The target is a DUF2019 domain-containing protein from Bacillota.

Target sequence: MKNEIDKFVNACIEKGRFEELGDSKSGNKCYKIIRSVYEQLRDSGRLNELTTLLEHENPYVRLWASSYALQIVPKQAEETLEKLSAIKSVMAGFSAKITLQEWKKGNLKF

Starting antibody Fv, with VH and VL each numbered sequentially: VH: EVQLQQSGAELVKPGASVKLSCTASGFTFTEYAIHWVKQRPEKGLEWIGRIIPETGSTKYDPKFQDKATITADTSSNTAYLQLSSLTSEDTAVYYCAGNRTAAFEYWGQGTTLTVSS VL: DIQMTQSPASLSASVGETVTITCRASGNIYGYLAWYQQKQGKSPQLLVYNADYLADGVPSRFSGSGSGTQYSLKINSLQPEDFGSYYCQHHYGDLRTFGGGTKLEIK

In silico complex, binder last:
């Protein structure tokens, strides 16, 4: 049986890699997988499983997991996003900064 | 030590084609995108396009779509720029550059192409 | 395609001065902007990317800033080795577009 969390993790890593390389077509395919797994977890009441990823070694996994986890564990997810936003060497840090700003304004959509 | 080593200078006649090379060492070639950049004398830098060697995926600036063909050979860690139907406007230094993060972290030494009758 | 307008085209300055080079994008590039230095007869070298992140080994007298469509490279306390050409480049999406360049000359 394929684990939805493993699928989410792999897609986050690949999305980040293709963003850094400048391949939005491949990145968009990865995003569809990320979104699909998120929707499956949301619709089955399993969003808490994303909280297991908030300390993952890969910054893109932390980015996507914390972004979706804001709606269930806002304090922990905000802390993850704050730490990510200090990372300036990859695009995940900038994305985390923007995600956190939009969340604090009440503009973030899930 | 990461290096991008480019082929030597070329002198060619108008209407010909040329194939320039860029060989990588000191990193995993398939983890990078390889870009080509044109610089005419006394002019700025122009991005031509890039290849992602792992997938063979290419992207070109529209101005170079019909001029340039970028390929890669992962077994030799070499990327190529082929320029067709050469004119005097193609006289330039051509750089290859590599990125794993969005910006061009590594640059080759440049190859001078002269198109002269 | 997003076009990059860089100014000034040339700039004369003395050692020890502070200079600023600007770059304007024709559309929002969301901070995805790099700066390169090219010394006479040499390959370009990365200075800054993601608008304000210094590449490894770049002296702290260099700094980038900006957002949206407006970006700047600042060089504090110019050194003799800082003279040469400077280029901005967006790295937003799949395309890469250079600005026209700024030649920084000793006064």
């Amino acid at each position: 049986m394929k684990n939805e969390i493993d699928k989410f993790v792999n897609a986050c890593i690949e999305k980040g890699r293709f963003e850094e390389l400048g391949d939005s077509k491949s990145g968009n395919k990865c995003y569809k997988i990320i979104r699909s797994v998120y929707e499956q977890l949301r619709d089955s009441g399993r969003l808490n499983e994303l909280t297991t990823l908030l300390e993952h070694e890969n910054p893109y996994v932390r980015l996507w997991a914390s972004s979706y986890a804001l709606q269930i564990v806002p304090k922990q997810a905000e802390e993850t996003l704050e730490k990510l936003s200090a990372i300036k060497s990859v695009m995940a840090g900038f994305s985390a900064k923007i995600t956190l700003q939009e969340w604090k304004k009440g503009n973030l959509k899930f | 030590e990461v290096q991008l080593q480019q082929s030597g200078a070329e002198l060619v006649k108008p209407g010909a084609s040329v194939k320039l090379s860029c060989t990588a060492s000191g990193f995993t070639f398939t983890e990078y995108a390889i870009h080509w950049v044109k610089q005419r004398p006394e002019k700025g830098l122009e991005w031509i396009g890039r290849i992602i060697p792992e997938t063979g995926s290419t992207k070109y600036d529209p101005k170079f779509q019909d001029k340039a063909t970028i390929t890669a050979d992962t077994s030799s860690n070499t990327a190529y720029l082929q320029l067709s139907s050469l004119t005097s406007e193609d006289t330039a230094v051509y750089y290859c550059a590599g990125n794993r993060t969005a910006a061009f972290e590594y640059w080759g030494q440049g190859t001078t192409l002269t198109v002269s009758s | 395609d997003i076009q990059m307008t860089q100014s000034p085209a040339s700039l004369s300055a003395s050692v020890g001065e502070t200079v600023t080079i600007t770059c304007r994008a024709s559309g929002n590039i969301y901070g995805y902007l790099a700066w390169y230095q090219q010394k006479q007869g040499k390959s370009p070298q990365l200075l800054v990317y993601n608008a304000d992140y210094l590449a490894d080994g770049v002296p702290s007298r260099f700094s980038g800033s900006g957002s949206g469509t407006q970006y700047s490279l600042k060089i504090n306390s110019l050194q003799p080795e800082d003279f040469g050409s400077y280029y901005c480049q967006h790295h937003y999406g799949d395309l890469r577009t250079f600005g026209g360049g700024t030649k920084l000359e000793i006064k």

All structures and effects described here are computed, and none was measured in an experiment.

## Candidate 1: VL D94N

What does VL D94N, in CDR-L3, do to the starting design? Predicted affinity decreases sharply. The aspartate rests against target S24 and hydrogen-bonds to both its side chain and its backbone, whereas the asparagine variant cannot be placed reliably. The two residues are similar in size, which suggests that the site depends on the carboxylate's charge or its ability to accept hydrogen bonds.

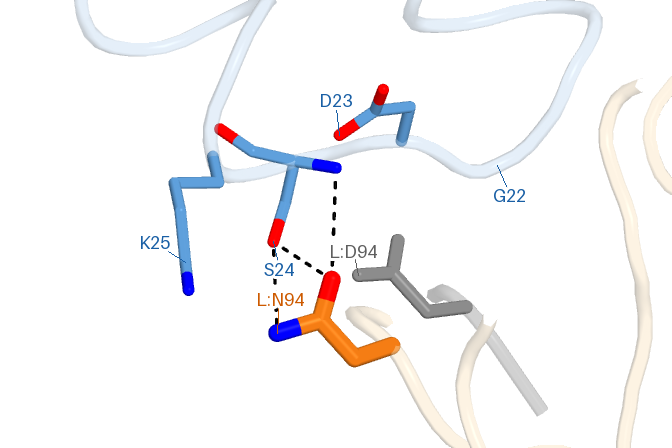
VL D94N near target G22, D23, S24 and K25, with the old side chain gray, the new one orange and target residues blue. Each close-up shows one of several predicted models, with close polar atoms joined by dashes; the discussion ignores those that don't recur across predictions.

## Candidate 2: VH E54D

How does the shorter acid of VH E54D fare in CDR-H2? It gives a better predicted binder and becomes the template. Aspartate keeps the salt bridge to target R17, and VH S57 gains a hydrogen bond to target D23. The shorter side chain may let the loop settle more favorably, outweighing its new proximity to the negative target E14.

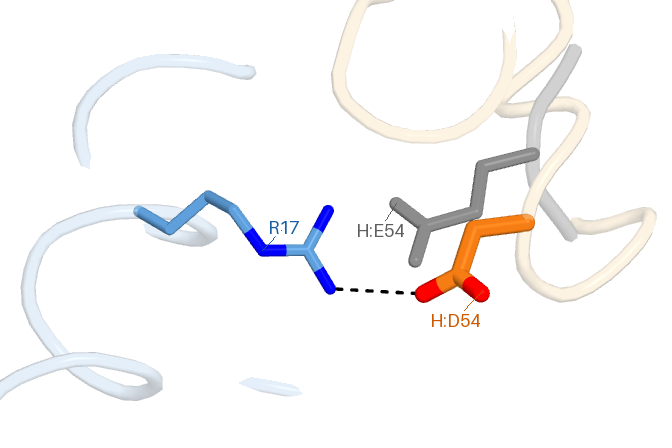
VH E54D beside target R17.

## Candidate 3: VH D54W and T55R

What happens when CDR-H2 takes both VH D54W and T55R? Predicted affinity is far lower, and no dependable binding mode emerges. Tryptophan cannot reproduce the salt bridge to target R17, while arginine brings a long, charged side chain to where threonine lay against target F18. Either could be responsible.

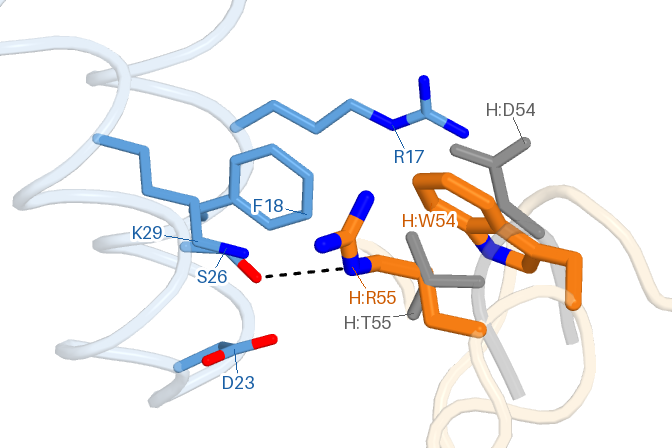
VH D54W and T55R near target R17, F18, D23, S26 and K29.

## Candidate 4: VH A33G and VL Y32F

What follows from trimming each chain's first CDR with VH A33G and VL Y32F? Predicted affinity increases, and both mutations enter the template. VL F32 covers target M91 and F94 as tyrosine did, so this nonpolar patch seems not to need the hydroxyl. Glycine gives up most of alanine's contact with target L21. Elsewhere, VH I52 now reaches target F18, and VH N99 loses its hydrogen bond to the target E20 backbone. The gain cannot be assigned to either mutation alone.

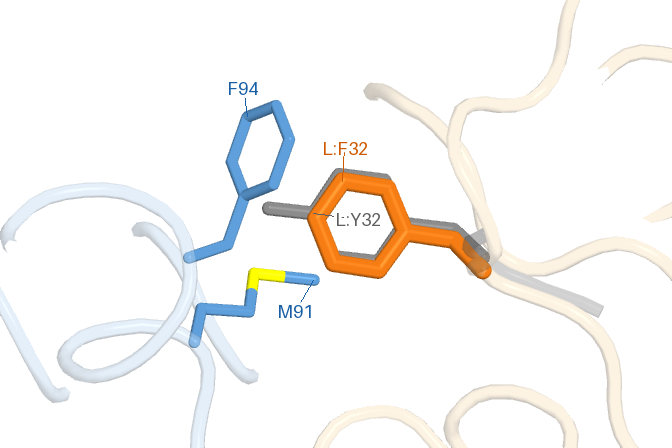
VL Y32F against target M91 and F94.

## Candidate 5: VH T55I and VL G93L

How do two more hydrophobic side chains, VH T55I in CDR-H2 and VL G93L in CDR-L3, compare with the template? This candidate is a better predicted binder, and both are carried forward. Isoleucine keeps threonine's contact with target F18 and plausibly suits the aromatic ring better. Leucine, like glycine, only grazes target G22. The contacts change too little to show which mutation matters.

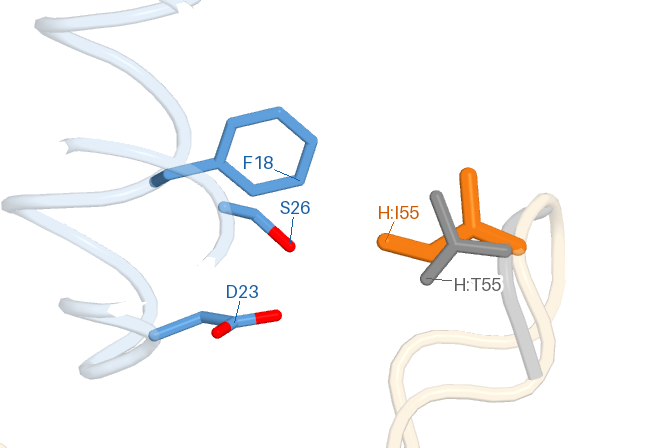
VH T55I near target F18, D23 and S26.

## Candidate 6: VH R100L and VL Y53R

What is the effect of VH R100L in CDR-H3 together with VL Y53R in CDR-L2? Predicted affinity falls steeply, and the model no longer settles on a placement. VH R100 had only marginal contact with target E20 and L21, but VL Y53 lay against target K88 and S89. An arginine there might repel the lysine, although losing VH R100 could also disturb its loop.

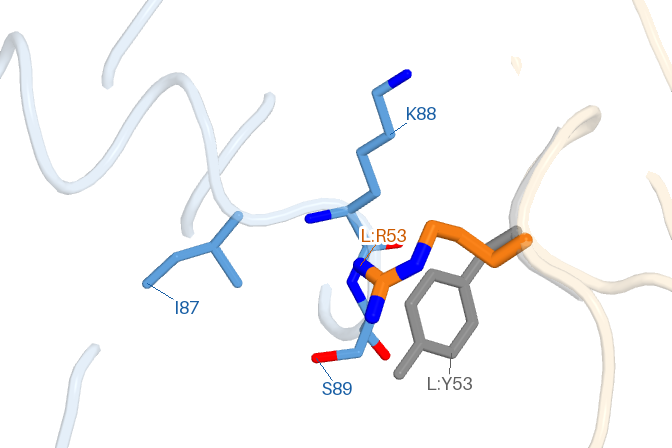
VL Y53R, overlaid on the template's pose, near target I87, K88 and S89.

## Candidate 7: VL F32P and D52K

How does the design respond to VL F32P in CDR-L1 and VL D52K in CDR-L2? It is a much poorer predicted binder. Proline still meets target M91 but misses F94, and lysine loses the aspartate's salt bridge to target K88 without finding a stable partner. The antibody also shifts, breaking the backbone hydrogen bond between VH A102 and target E20 and parting VL Y49 and Y53 from target S89. Lost aromatic surface and reversed charge are both plausible causes.

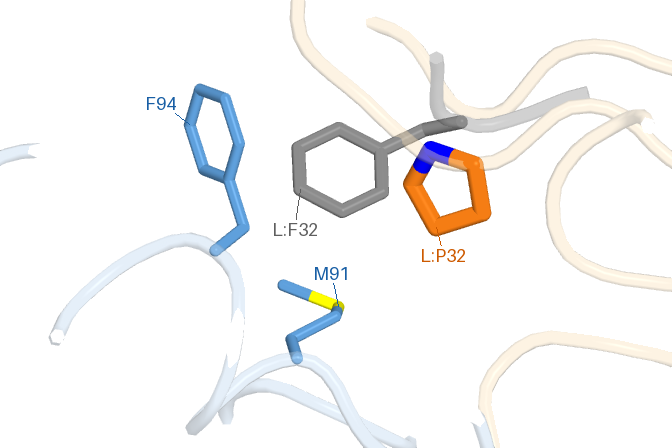
VL F32P beside target M91 and F94.

## Candidate 8: VH A102H and VL Y49Q

What comes of pairing VH A102H in CDR-H3 with the framework mutation VL Y49Q? Predicted affinity is lower. Histidine adds contact with target E20 and M91 and keeps the backbone-to-backbone hydrogen bond with E20, but alanine's other bond to that residue disappears. Glutamine loses tyrosine's hydrogen bond to the target S89 backbone and most of its packing there. The added contact apparently does not offset these changes.

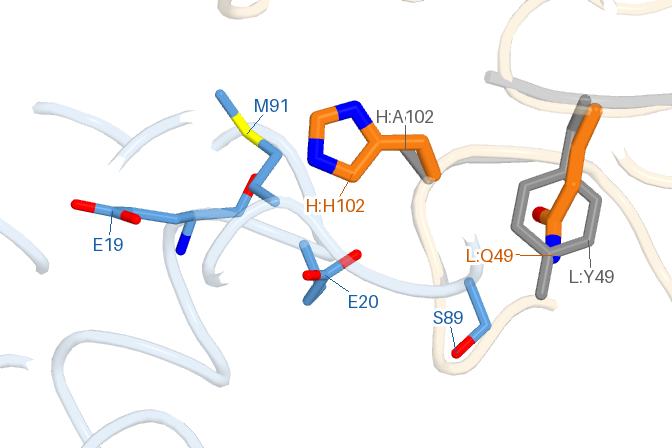
VH A102H and VL Y49Q near target E19, E20, S89 and M91.

## Candidate 9: VH T101Y and VL F32W

What do larger aromatics, VH T101Y in CDR-H3 and VL F32W, bring? Predicted affinity decreases greatly. Tyrosine lies against target E20 and V90, where threonine only brushed E20 and S89, and tryptophan still covers target M91 and F94. However, VL Y49 loses its hydrogen bond to target S89, and VL Y53 loses contact with target K88. Extra bulk at either position may push VL away from that target loop.

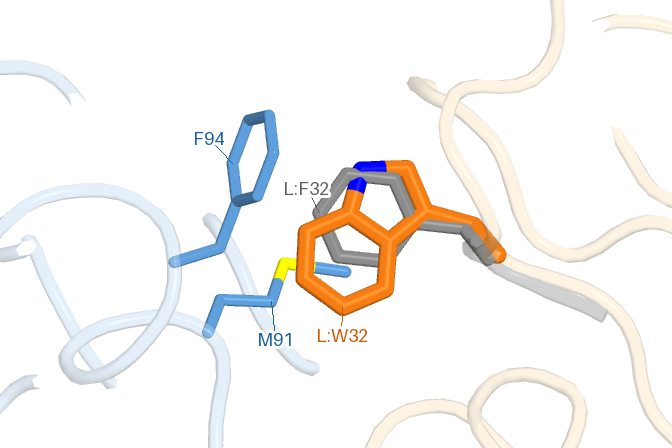
VL F32W against target M91 and F94.

## Candidate 10: VL D94S

How does a small polar residue perform in VL D94S? The candidate is a far poorer predicted binder. Aspartate sits along target G22, D23 and S24 and hydrogen-bonds to S24, while serine retains only faint contact with G22. Taken with VL D94N, this implies that polarity alone is insufficient and the carboxylate itself matters.

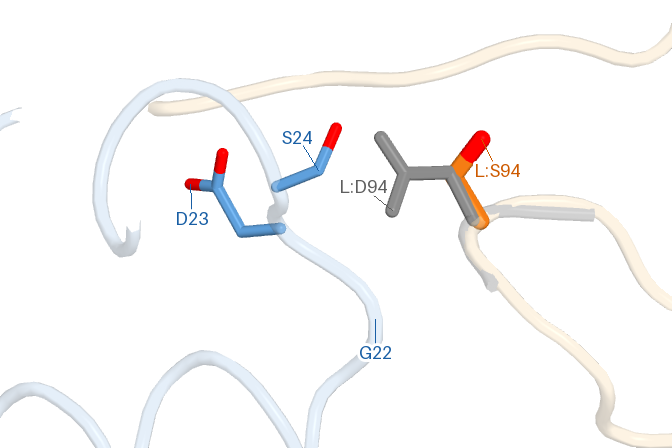
VL D94S near target G22, D23 and S24.

## Candidate 11: VL Y53F and D94Y

Where does the combination of VL Y53F and D94Y lead? Predicted affinity is much lower, with no trustworthy arrangement of the complex. Phenylalanine keeps a ring at the position facing target K88 and S89, but tyrosine removes the carboxylate that bonded to target S24. Given the single mutations at VL 94, D94Y is the likelier cause, and the effect of VL Y53F remains unknown.

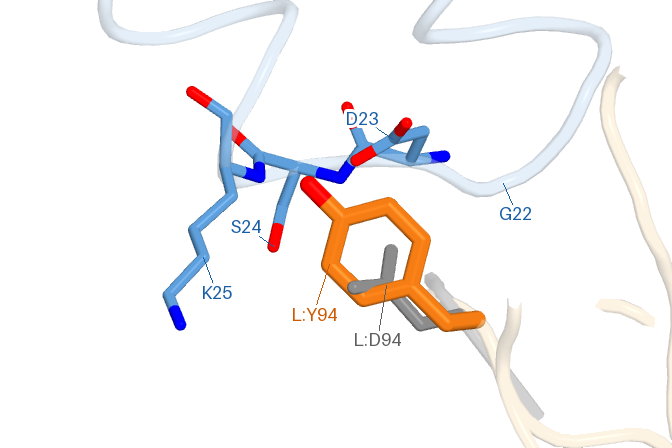
VL D94Y, overlaid on the template's pose, near target G22, D23, S24 and K25.

## Candidate 12: VH I52H and T101Y

What if VH I52H in CDR-H2 accompanies VH T101Y? Predicted affinity drops heavily, and the variant's position on the target is uncertain. VH I52 nestles against target F18, L21 and D23, a largely nonpolar spot that a polar ring may fit badly. VH T101Y also appeared in candidate 9, so crowding near target E20 is another possible explanation.

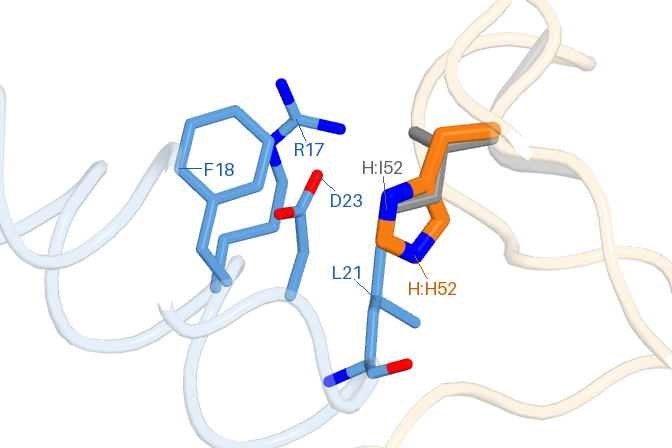
VH I52H, overlaid on the template's pose, near target R17, F18, L21 and D23.

## Candidate 13: VH E31K and VL Y49V

What results from a charge reversal in CDR-H1, VH E31K, combined with VL Y49V? Predicted affinity is higher, and this becomes the template. Glutamate hardly reached target R17 and L21, whereas lysine lies along R17 and hydrogen-bonds to it through its own backbone, despite their like charges. Valine gives up the hydrogen bond and most contact with target S89, so losing these, as VL Y49Q also did, can be tolerated.

Elsewhere, VL R96 gains a hydrogen bond to the target E20 backbone, VH A102 loses its backbone-to-backbone bond with E20, and VH D54 sits close to target E14. The benefit may come from this overall resettling, and neither mutation can be credited alone.

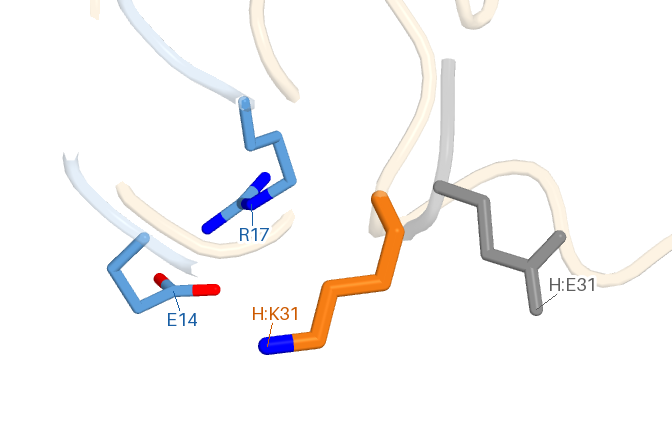
VH E31K near target E14 and R17.

## Candidate 14: VH D54K

What does the charge reversal VH D54K do? Predicted affinity decreases. Lysine removes the like-charge pairing with target E14, but it replaces the salt bridge to target R17 with a repulsive pairing, and VH K31 loses its contacts with R17. Complementing R17 appears to matter more than avoiding E14.

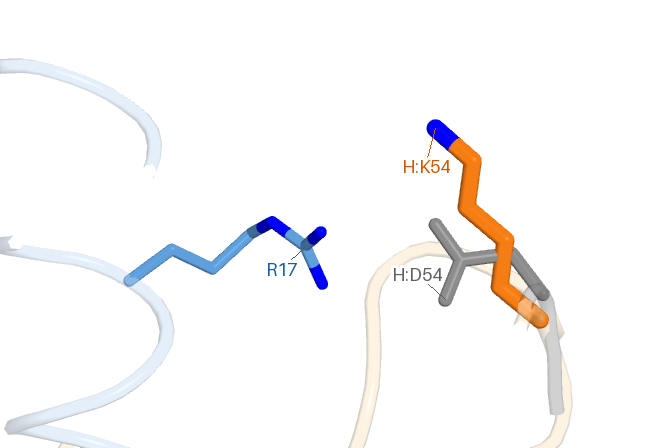
VH D54K beside target R17.

## Candidate 15: VH I55Y and VL D52Y

How do tyrosines fare in each chain's second CDR, as VH I55Y and VL D52Y? They make a much poorer predicted binder. VH Y55 keeps contact with target F18 and extends to S26, but VL Y52 forfeits the salt bridge to target K88 and makes no lasting contact. That loss, shared with candidate 7, is the likelier cause, though neither candidate isolates it.

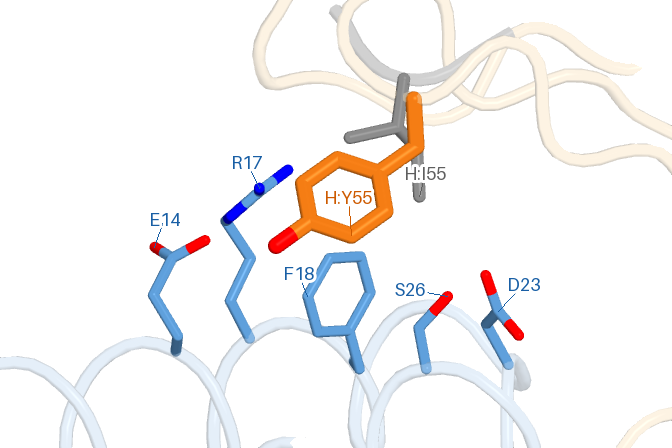
VH I55Y near target E14, R17, F18, D23 and S26.

## The resulting design

Candidate 13 is the best overall, with a confidently modelled interface and far higher predicted affinity than the starting design. It carries VH E31K, A33G, E54D and T55I, and VL Y32F, Y49V and G93L.

Its sequence: VH: EVQLQQSGAELVKPGASVKLSCTASGFTFTKYGIHWVKQRPEKGLEWIGRIIPDIGSTKYDPKFQDKATITADTSSNTAYLQLSSLTSEDTAVYYCAGNRTAAFEYWGQGTTLTVSS VL: DIQMTQSPASLSASVGETVTITCRASGNIYGFLAWYQQKQGKSPQLLVVNADYLADGVPSRFSGSGSGTQYSLKINSLQPEDFGSYYCQHHYLDLRTFGGGTKLEIK

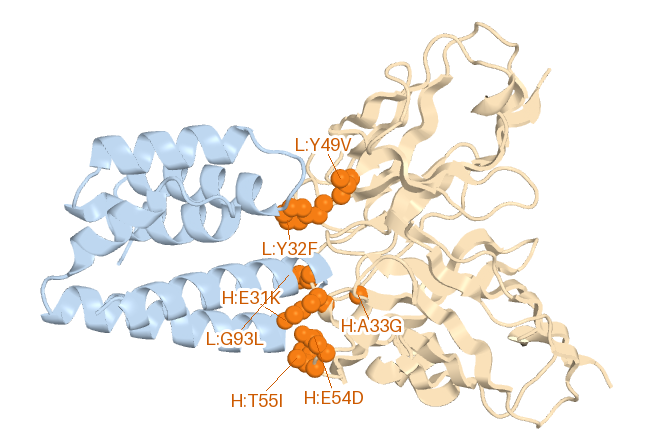
The final complex, with the target pale blue, the binder pale orange and side chains that differ from the start as orange spheres.

## What the target wants

The predictions favor well-placed aspartates. The clearest cases are VL D94, bonding to target S24, and VH D54, pairing with target R17. VL D52 opposite target K88 probably belongs with them.

They also favor moderately sized hydrophobic side chains: isoleucines at VH 52 and 55 against target F18, with VH I52 also covering L21, and phenylalanine at VL 32 against target M91 and F94. The best design further keeps VL Y30 on target F94, VL Y53 on target K88 and S89, and VH K31 along target R17. Its hydrogen bonds include VH R50 to target G22, VH S57 to D23, VL N50 to K88, and both VH A102 and VL R96 to E20.

The predictions argue against replacing VL D94, even with asparagine, and against lysine at VH 54. Less certainly, since these mutations came in pairs, they discourage positive residues facing target K88, histidine at VH 52, proline or tryptophan at VL 32, and added bulk at VH 101 or 102.